Designing a minibinder against a cupin domain

An arginine stands out on one strand of this site, its long, charged side chain set among isoleucines. It belongs to the target, a cupin type-2 domain-containing protein from Pseudomonadota, and our binder is a 94-residue miniprotein.

Target sequence: MLLHKNIKIERIISKGHTSPKTAWYDQKENEWVIVLEGAGSILFENGAEFNLKKGDYLNIPARTRHKVTRTDPDNITIWLAIHYW

Starting binder: QPRLVTREEFLREYLREKPSNPEEAEIDARVAAIVSALLAEPITSEFERNRVDVNIPSSLLRAFARFVMRAIAAFLGKDGKLGGLFPPPFDENQ

Backbone model:
Amino acid sequence: MLLHKNIKIERIISKGHTSPKTAWYDQKENEWVIVLEGAGSILFENGAEFNLKKGDYLNIPARTRHKVTRTDPDNITIWLAIHYW
Amino acid sequence: QPRLVTREEFLREYLREKPSNPEEAEIDARVAAIVSALLAEPITSEFERNRVDVNIPSSLLRAFARFVMRAIAAFLGKDGKLGGLFPPPFDENQ
């Protein structure tokens, strides 16, 4: 059996947190991200923006620039991200 | 191009995923344990990240990914009641 590091699973807690204005995530990994509680918004460099609520997910291909522009300031938002390559 | 998948579509696609052989059943159980443990971590601040690195054979990566989605779909299908995924804080001395 050949083992290697191909998956990172991440829980992200946010309450009102957003990405810095001038910074974009630009990852080599593909990312699957879902909202498990609360709500948040993800903006892509091409101007597309998606508002996610509980149970909504995005699959973000490798090298696709994005950032978080909003999370609910009044309630905890829980994201689950799966990075794979 | 990223596409938003709604809760309803996600549940319809993944809620019925299941292992088809003993090797996949072992992966499914491992995924459930990893996801449950990660989501059970105490929440200690208004912004935090908790990460688990997973080593699996490359031939099993697709099955692992599907079972992560299945575990999450099962959580959402139960209206988010995840005693094992969102337990109350554990304190043996309370």

Nothing here is measured: the structures are computed, and each effect on binding is a judgment drawn from how a prediction rates the interface.

That arginine is the target's Arg11. The starting binder, our first lead, lays its own strand alongside, pairing backbones with the target from Ile7 to Lys15. Its helices cover a hydrophobic face around the target's Trp32 and Ile34, and its N-terminal loop runs past the target's Tyr57. Each design adds several binder mutations to the current lead and is compared with it.

We begin with E46Y, F75W and F86Y, and predicted affinity is far lower. The binder no longer settles into a reliable position. Its Glu46 had a backbone bond and a salt bridge to the target's Lys15, while neither phenylalanine had a lasting contact. The added bulk could disturb either that loop or the binder's fold.

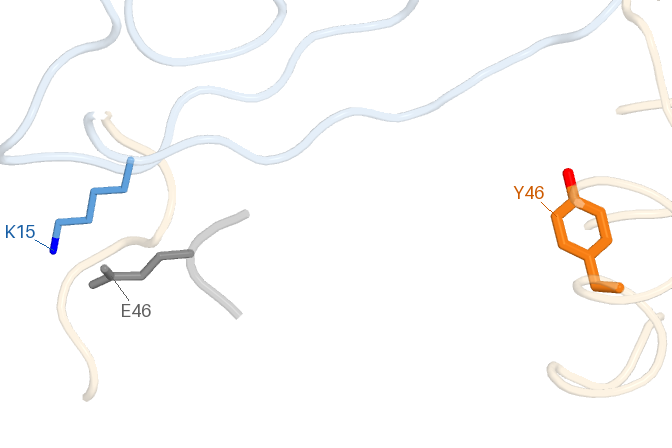
E46Y overlaid on the lead's pose near the target's Lys15, with the old side chain gray, the new one orange and target residues blue. Only one of the repeated predictions is pictured each time, with dashes for its possible hydrogen bonds; the discussion ignores those that don't recur across predictions.

The combination L4V, R49D, V54L and N55L is expected to reduce affinity. The binder's Arg49 formed a salt bridge with the target's Glu10 and a hydrogen bond with its Tyr25; aspartate loses both and puts like charges together, a likely cost. The shorter Val4 also lets go of the target's Leu58. The new leucines add packing along the target's strand, apparently too little to compensate.

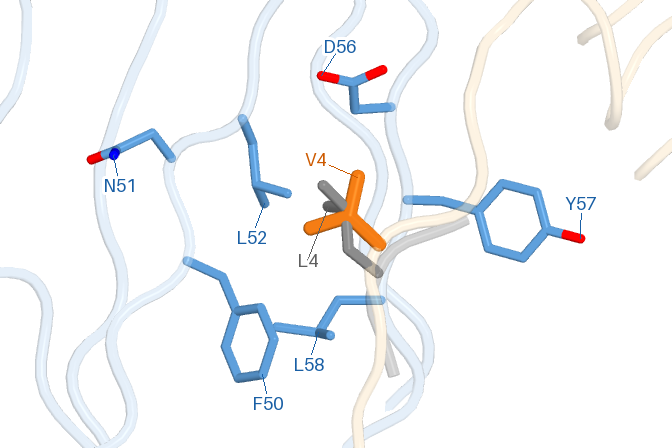
L4V beside the target's Phe50, Leu52, Asp56 and Leu58.

With L38F, E41D, E46Q and I72M, the design falls far behind in the prediction. No convincing complex emerges to show why. In the lead, the binder's Leu38 and Glu41 both meet the target's Arg11, and its Ile72 sits against the target's Ile34 and Leu80, so several fitted spots change at once.

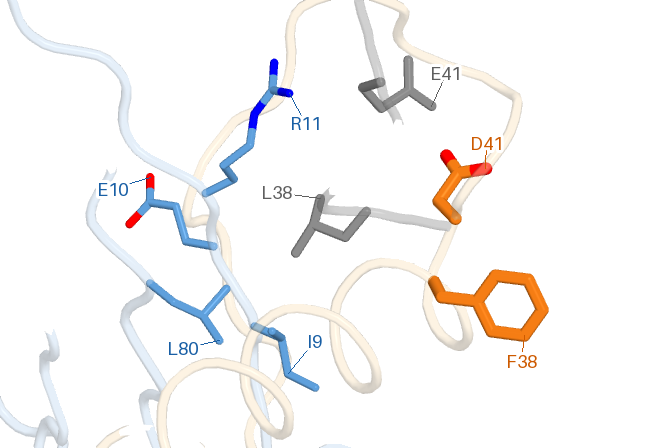
L38F and E41D overlaid on the lead's pose, with the target's Ile9, Glu10, Arg11 and Leu80.

Next come R3E, E46P and L61A, which leave predicted affinity about the same. The binder's Pro46 keeps the backbone bond and packing with the target's Lys15 without the salt bridge, suggesting that this charge pair is dispensable. Its Ala61 touches the target's Lys5 instead of Ile7, and position 3 stays peripheral. The lead is unchanged.

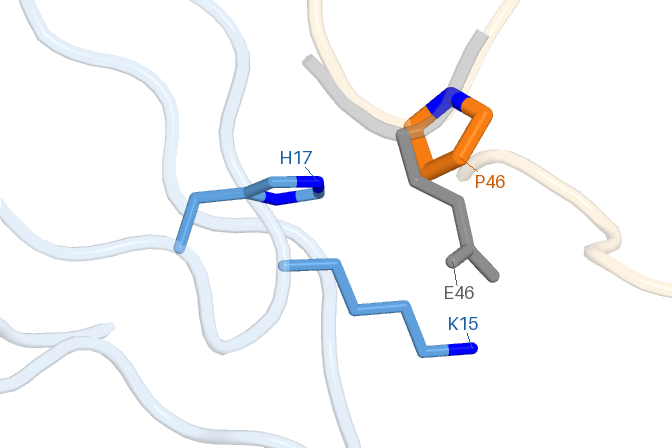
E46P near the target's Lys15 and His17.

A design carrying P2N, S58I and F75L runs level with the lead in silico. The binder's Ile58 gains a backbone bond to the target's Leu3 and packs against Leu3 and His4. Its Asn2, however, gives up proline's contacts with the target's Phe44 and Pro61, and polar links to the target's Asp56 and Lys15 drop out. Gains and losses may cancel, and none of these mutations is kept.

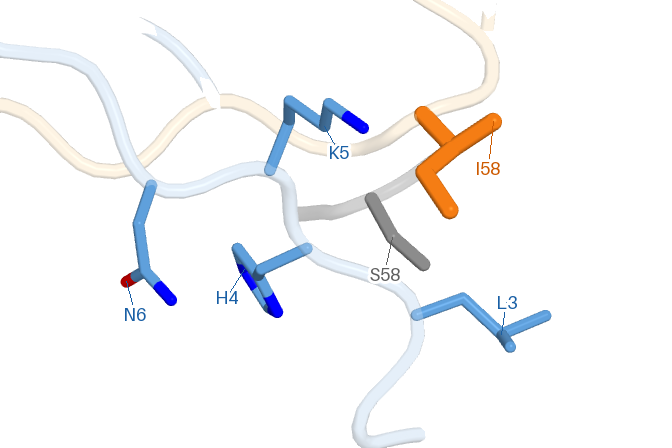
S58I alongside the target's Leu3, His4, Lys5 and Asn6.

Together, V5L, R7Q, F47H and L76H are predicted to bind worse. The binder shifts, and its positions 5 and 7 lose their backbone bonds to the target's Tyr57 and Gly55. Its His47 keeps the target's His17 but loses Ser14, and its His76 no longer rests on the target's Lys54. With so much moving, no single mutation can be blamed.

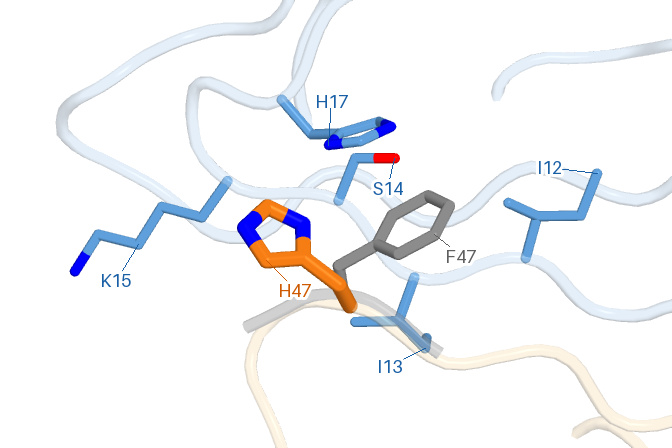
F47H with the target's stretch from Ile12 to Lys15, and His17.

For L38Q, R49V, V54L and M69F, predicted affinity drops sharply. The binder's Gln38 trades leucine's packing across the target's Ile9, Glu10 and Arg11 for hydrogen bonds. Its Val49 still touches the target's Glu10 and Ile12 but cannot form the salt bridge, which again points to a role for arginine here. The binder's Leu54 and Phe69 stay with the target's Ile7 and Trp32, respectively.

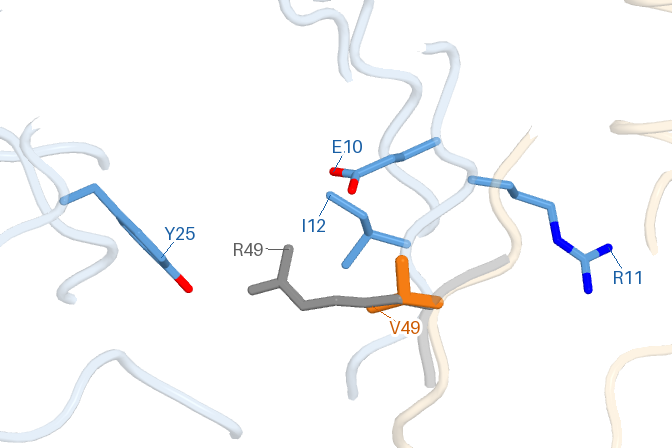
R49V facing the target's Glu10, Arg11, Ile12 and Tyr25.

The set R3E, V5E and E41P underperforms badly in silico. Its placement on the target is uncertain, but R3E appeared earlier in a neutral design, so suspicion falls on the other two. Glutamate would put a charge where the binder's Val5 lay against the target's Tyr57, and proline could distort the loop that bonds to the target's Arg11.

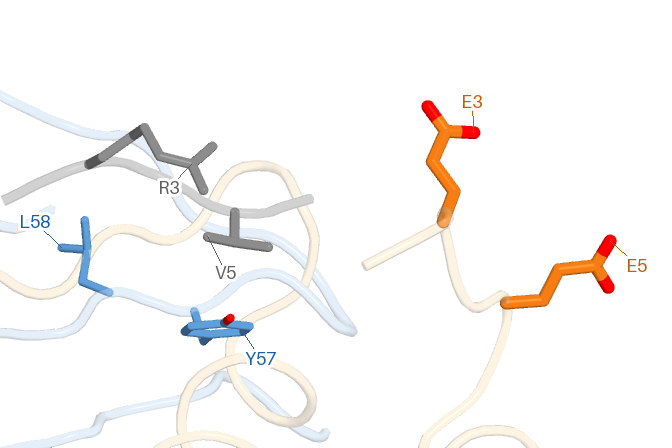
V5E and R3E overlaid on the lead's pose beside the target's Tyr57 and Leu58.

Introducing F10M, R51P and P57V makes no clear difference to predicted affinity. The binder's Met10 loses the target's Trp32 but still covers Ile34 and Tyr57, as a flexible hydrophobic side chain can. Its Pro51 sheds both a repulsion with the target's Lys8 and a salt bridge with Glu10, while its Val57 only grazes the target. We keep the starting binder.

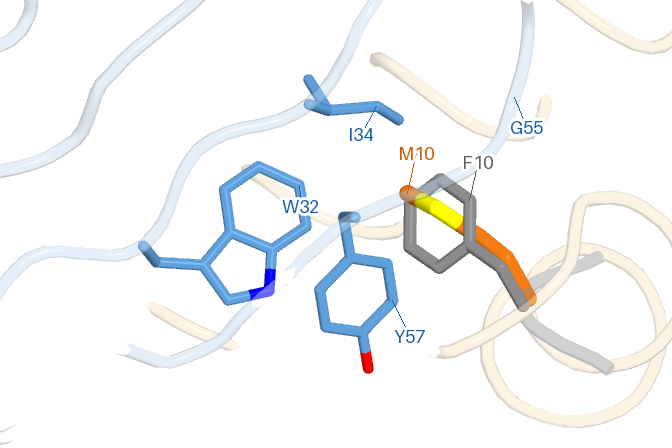
F10M among the target's Trp32, Ile34, Gly55 and Tyr57.

The mutations L4V, P42A, N55K and F86Y are expected to reduce affinity greatly. There is no dependable structure to read. The binder's Pro42 had a backbone bond to the target's Arg11, and alanine may loosen that loop; its Asn55 lay against the target's His4, where lysine could fit poorly. Both ideas are conjecture.

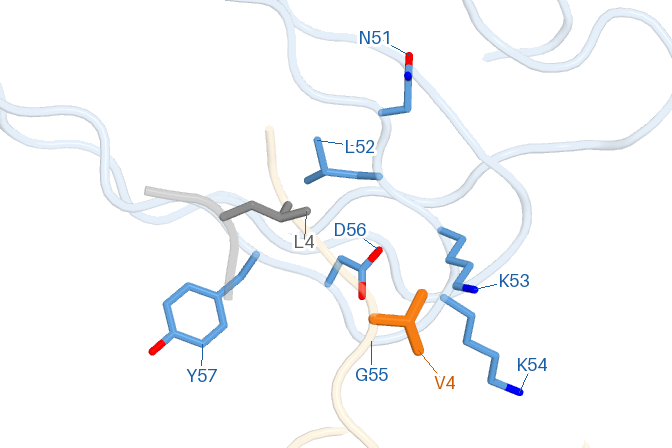
L4V overlaid on the lead's pose, with the target's residues from Asn51 to Tyr57.

With R3V, V54Y and F64W, the binder comes out behind in the prediction. Its Tyr54 keeps the backbone bond to the target's Ile7 but adds no packing for its size. Its Trp64 holds the target's Ile7 and exchanges Ile9 for Ile82, while position 3 remains marginal. The larger rings may fit less neatly, though the contacts show no clear cause.

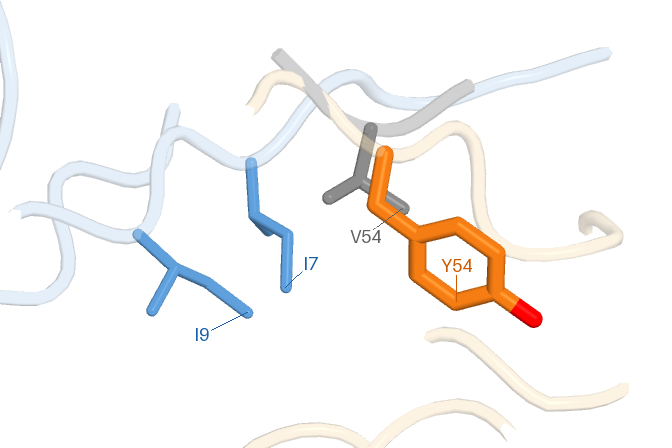
V54Y next to the target's Ile7 and Ile9.

Combining F10Q, P42D, V54H and N55L gives a much lower predicted affinity. The model cannot place this binder with confidence. Glutamine brings a polar amide to the target's Trp32, Ile34 and Tyr57, a patch where phenylalanine and methionine both found purchase. That is a plausible cost, but the loop by the target's Arg11 and the paired strand change too.

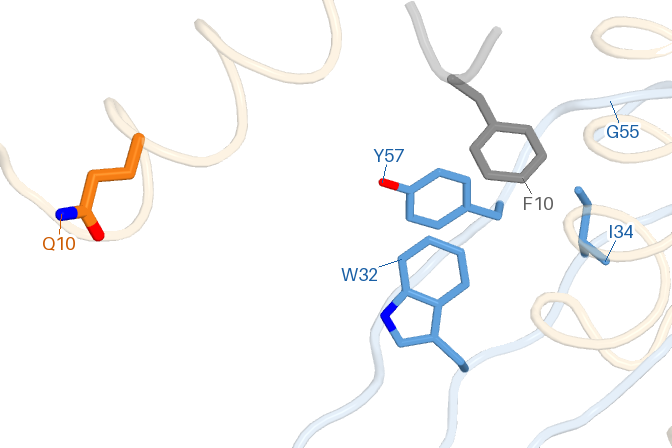
F10Q overlaid on the lead's pose among the target's Trp32, Ile34, Gly55 and Tyr57.

The trio P2F, L4V and R51V is expected to enhance affinity. The binder's Val51 lies against the target's Lys8 and Glu10, giving up the salt bridge to Glu10 but removing a positive charge beside Lys8. Proline removed that charge too, in a design with no net gain, so valine's preference for strands may matter as well. Oddly, the binder's Phe2 and Val4 make no persistent contact here, and its backbone bonds to the target's Gly55, Asp56 and Tyr57 are lost, so the contacts explain the gain poorly. This becomes the current lead.

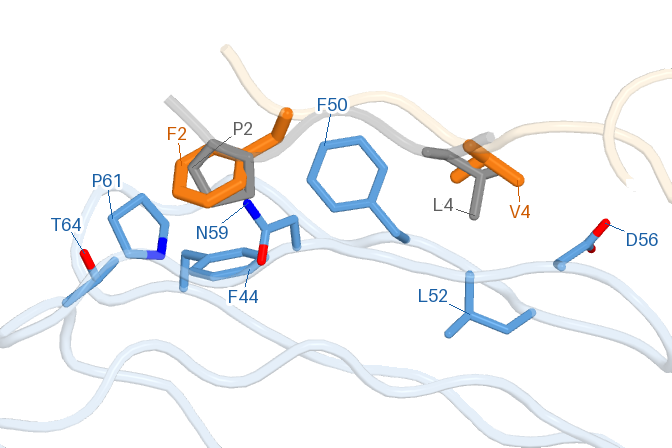
L4V and P2F with the target's Phe44, Phe50, Leu52, Asp56, Asn59, Pro61 and Thr64.

Adding R12A, E46P, S58E and A65L outperforms that lead in silico. The binder's Leu65 reaches the target's Tyr84, where alanine had no stable partner. Its Glu58 retains the lead's backbone bond to the target's Leu3 and adds packing against Lys5, whose charge may suit it. Its Pro46 preserves the hold on the target's Lys15, and its Ala12 stays off the interface. Hydrogen bonds to the target's Tyr57 and Asp56 return, although some packing on Leu36 and Ile9 fades. The credit cannot be divided, and all four mutations carry forward into the new lead.

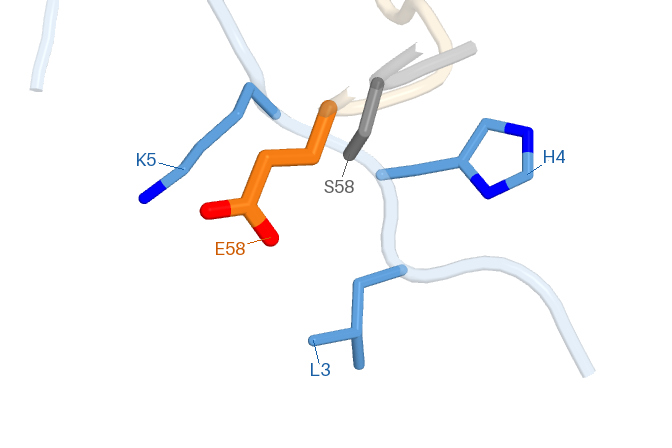
S58E beside the target's Leu3, His4 and Lys5.

After V5Y, R7E and L65Y, predicted affinity is lower. Both tyrosines keep the partners their predecessors had, the target's Tyr57 and Tyr84. The binder's Glu7 still pairs with the target's Gly55 but loses the bond to Asp56, perhaps because one acid now neighbors another. Its Glu13 also loses a hydrogen bond to the target's Tyr57. The lead stays.

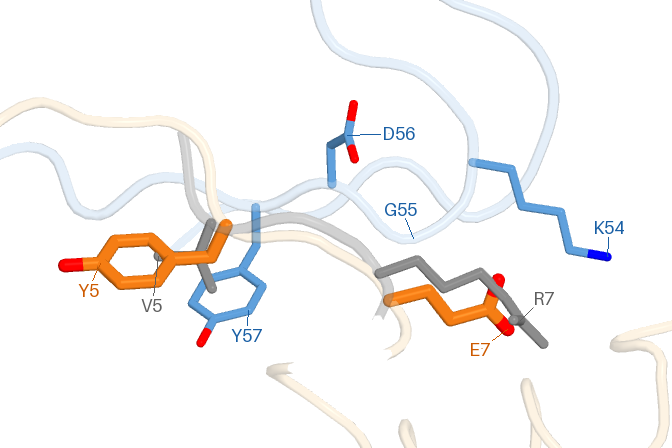
R7E and V5Y along the target's Lys54, Gly55, Asp56 and Tyr57.

A design with I43V, P46K and N50D is predicted to bind worse than the current lead. The binder's Lys46 brings a like charge up to the target's Lys15, a likely penalty. Its Val43 still touches the target's Ile13, and its Asp50 turns a hydrogen bond with the target's Arg11 into a salt bridge. Farther along, the binder's Asp53 and Asn55 lose their links to the target's Lys8 and Lys5.

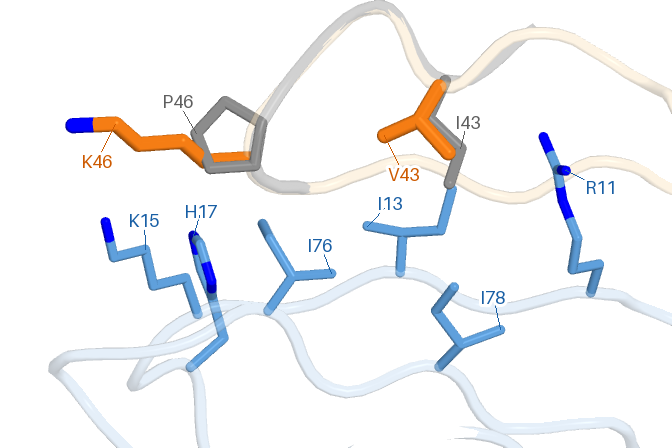
P46K and I43V with the target's Arg11, Ile13, Lys15, His17, Ile76 and Ile78.

The best design overall therefore carries P2F, L4V, R12A, E46P, R51V, S58E and A65L, and it is predicted to bind better than the starting binder. In its confidently modelled interface, the binder's Phe2 does settle against the target's Phe44, Phe50, Pro61 and Thr64, and its Val4 against Phe50, Leu52 and Asp56.

Final binder: QFRVVTREEFLAEYLREKPSNPEEAEIDARVAAIVSALLAEPITSPFERNVVDVNIPESLLRAFLRFVMRAIAAFLGKDGKLGGLFPPPFDENQ

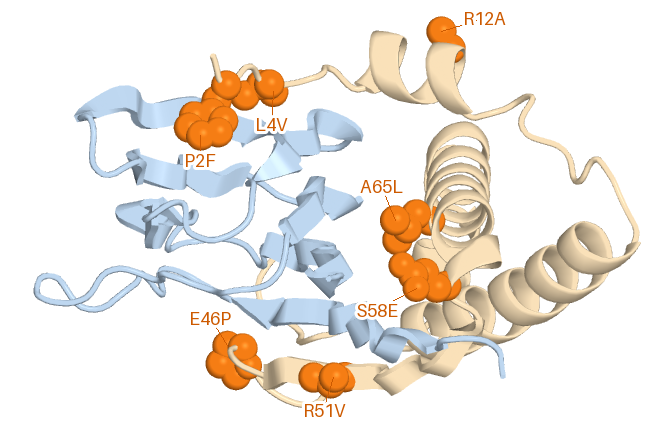
The whole final complex, with the target pale blue, the binder pale orange and side chains that differ from the start as orange spheres.

What does this target want? Since the mutations came in groups, each preference is an inference. The predictions favor a binder that pairs backbones with the target from Leu3 to Lys15, and again at Gly55 and Tyr57. Along the binder's strand, they favor arginine at 49 opposite the target's Glu10, Glu48 and Asn50 around the target's Arg11, and compact valines at 51 and 54. The binder's Leu38, Glu41 and Pro42, which also meet that arginine, seem best left alone, while proline serves at 46. Elsewhere they favor hydrophobic side chains: binder positions 2 and 4 against the target's Phe50, position 5 against Tyr57, positions 10, 69 and 72 around Trp32, position 64 against Ile7 and Ile9, and leucine at 65 against Tyr84. They disfavor like charges beside the target's Glu10, Lys15 or Asp56, polar replacements at binder positions 10 and 38, and larger side chains at 54.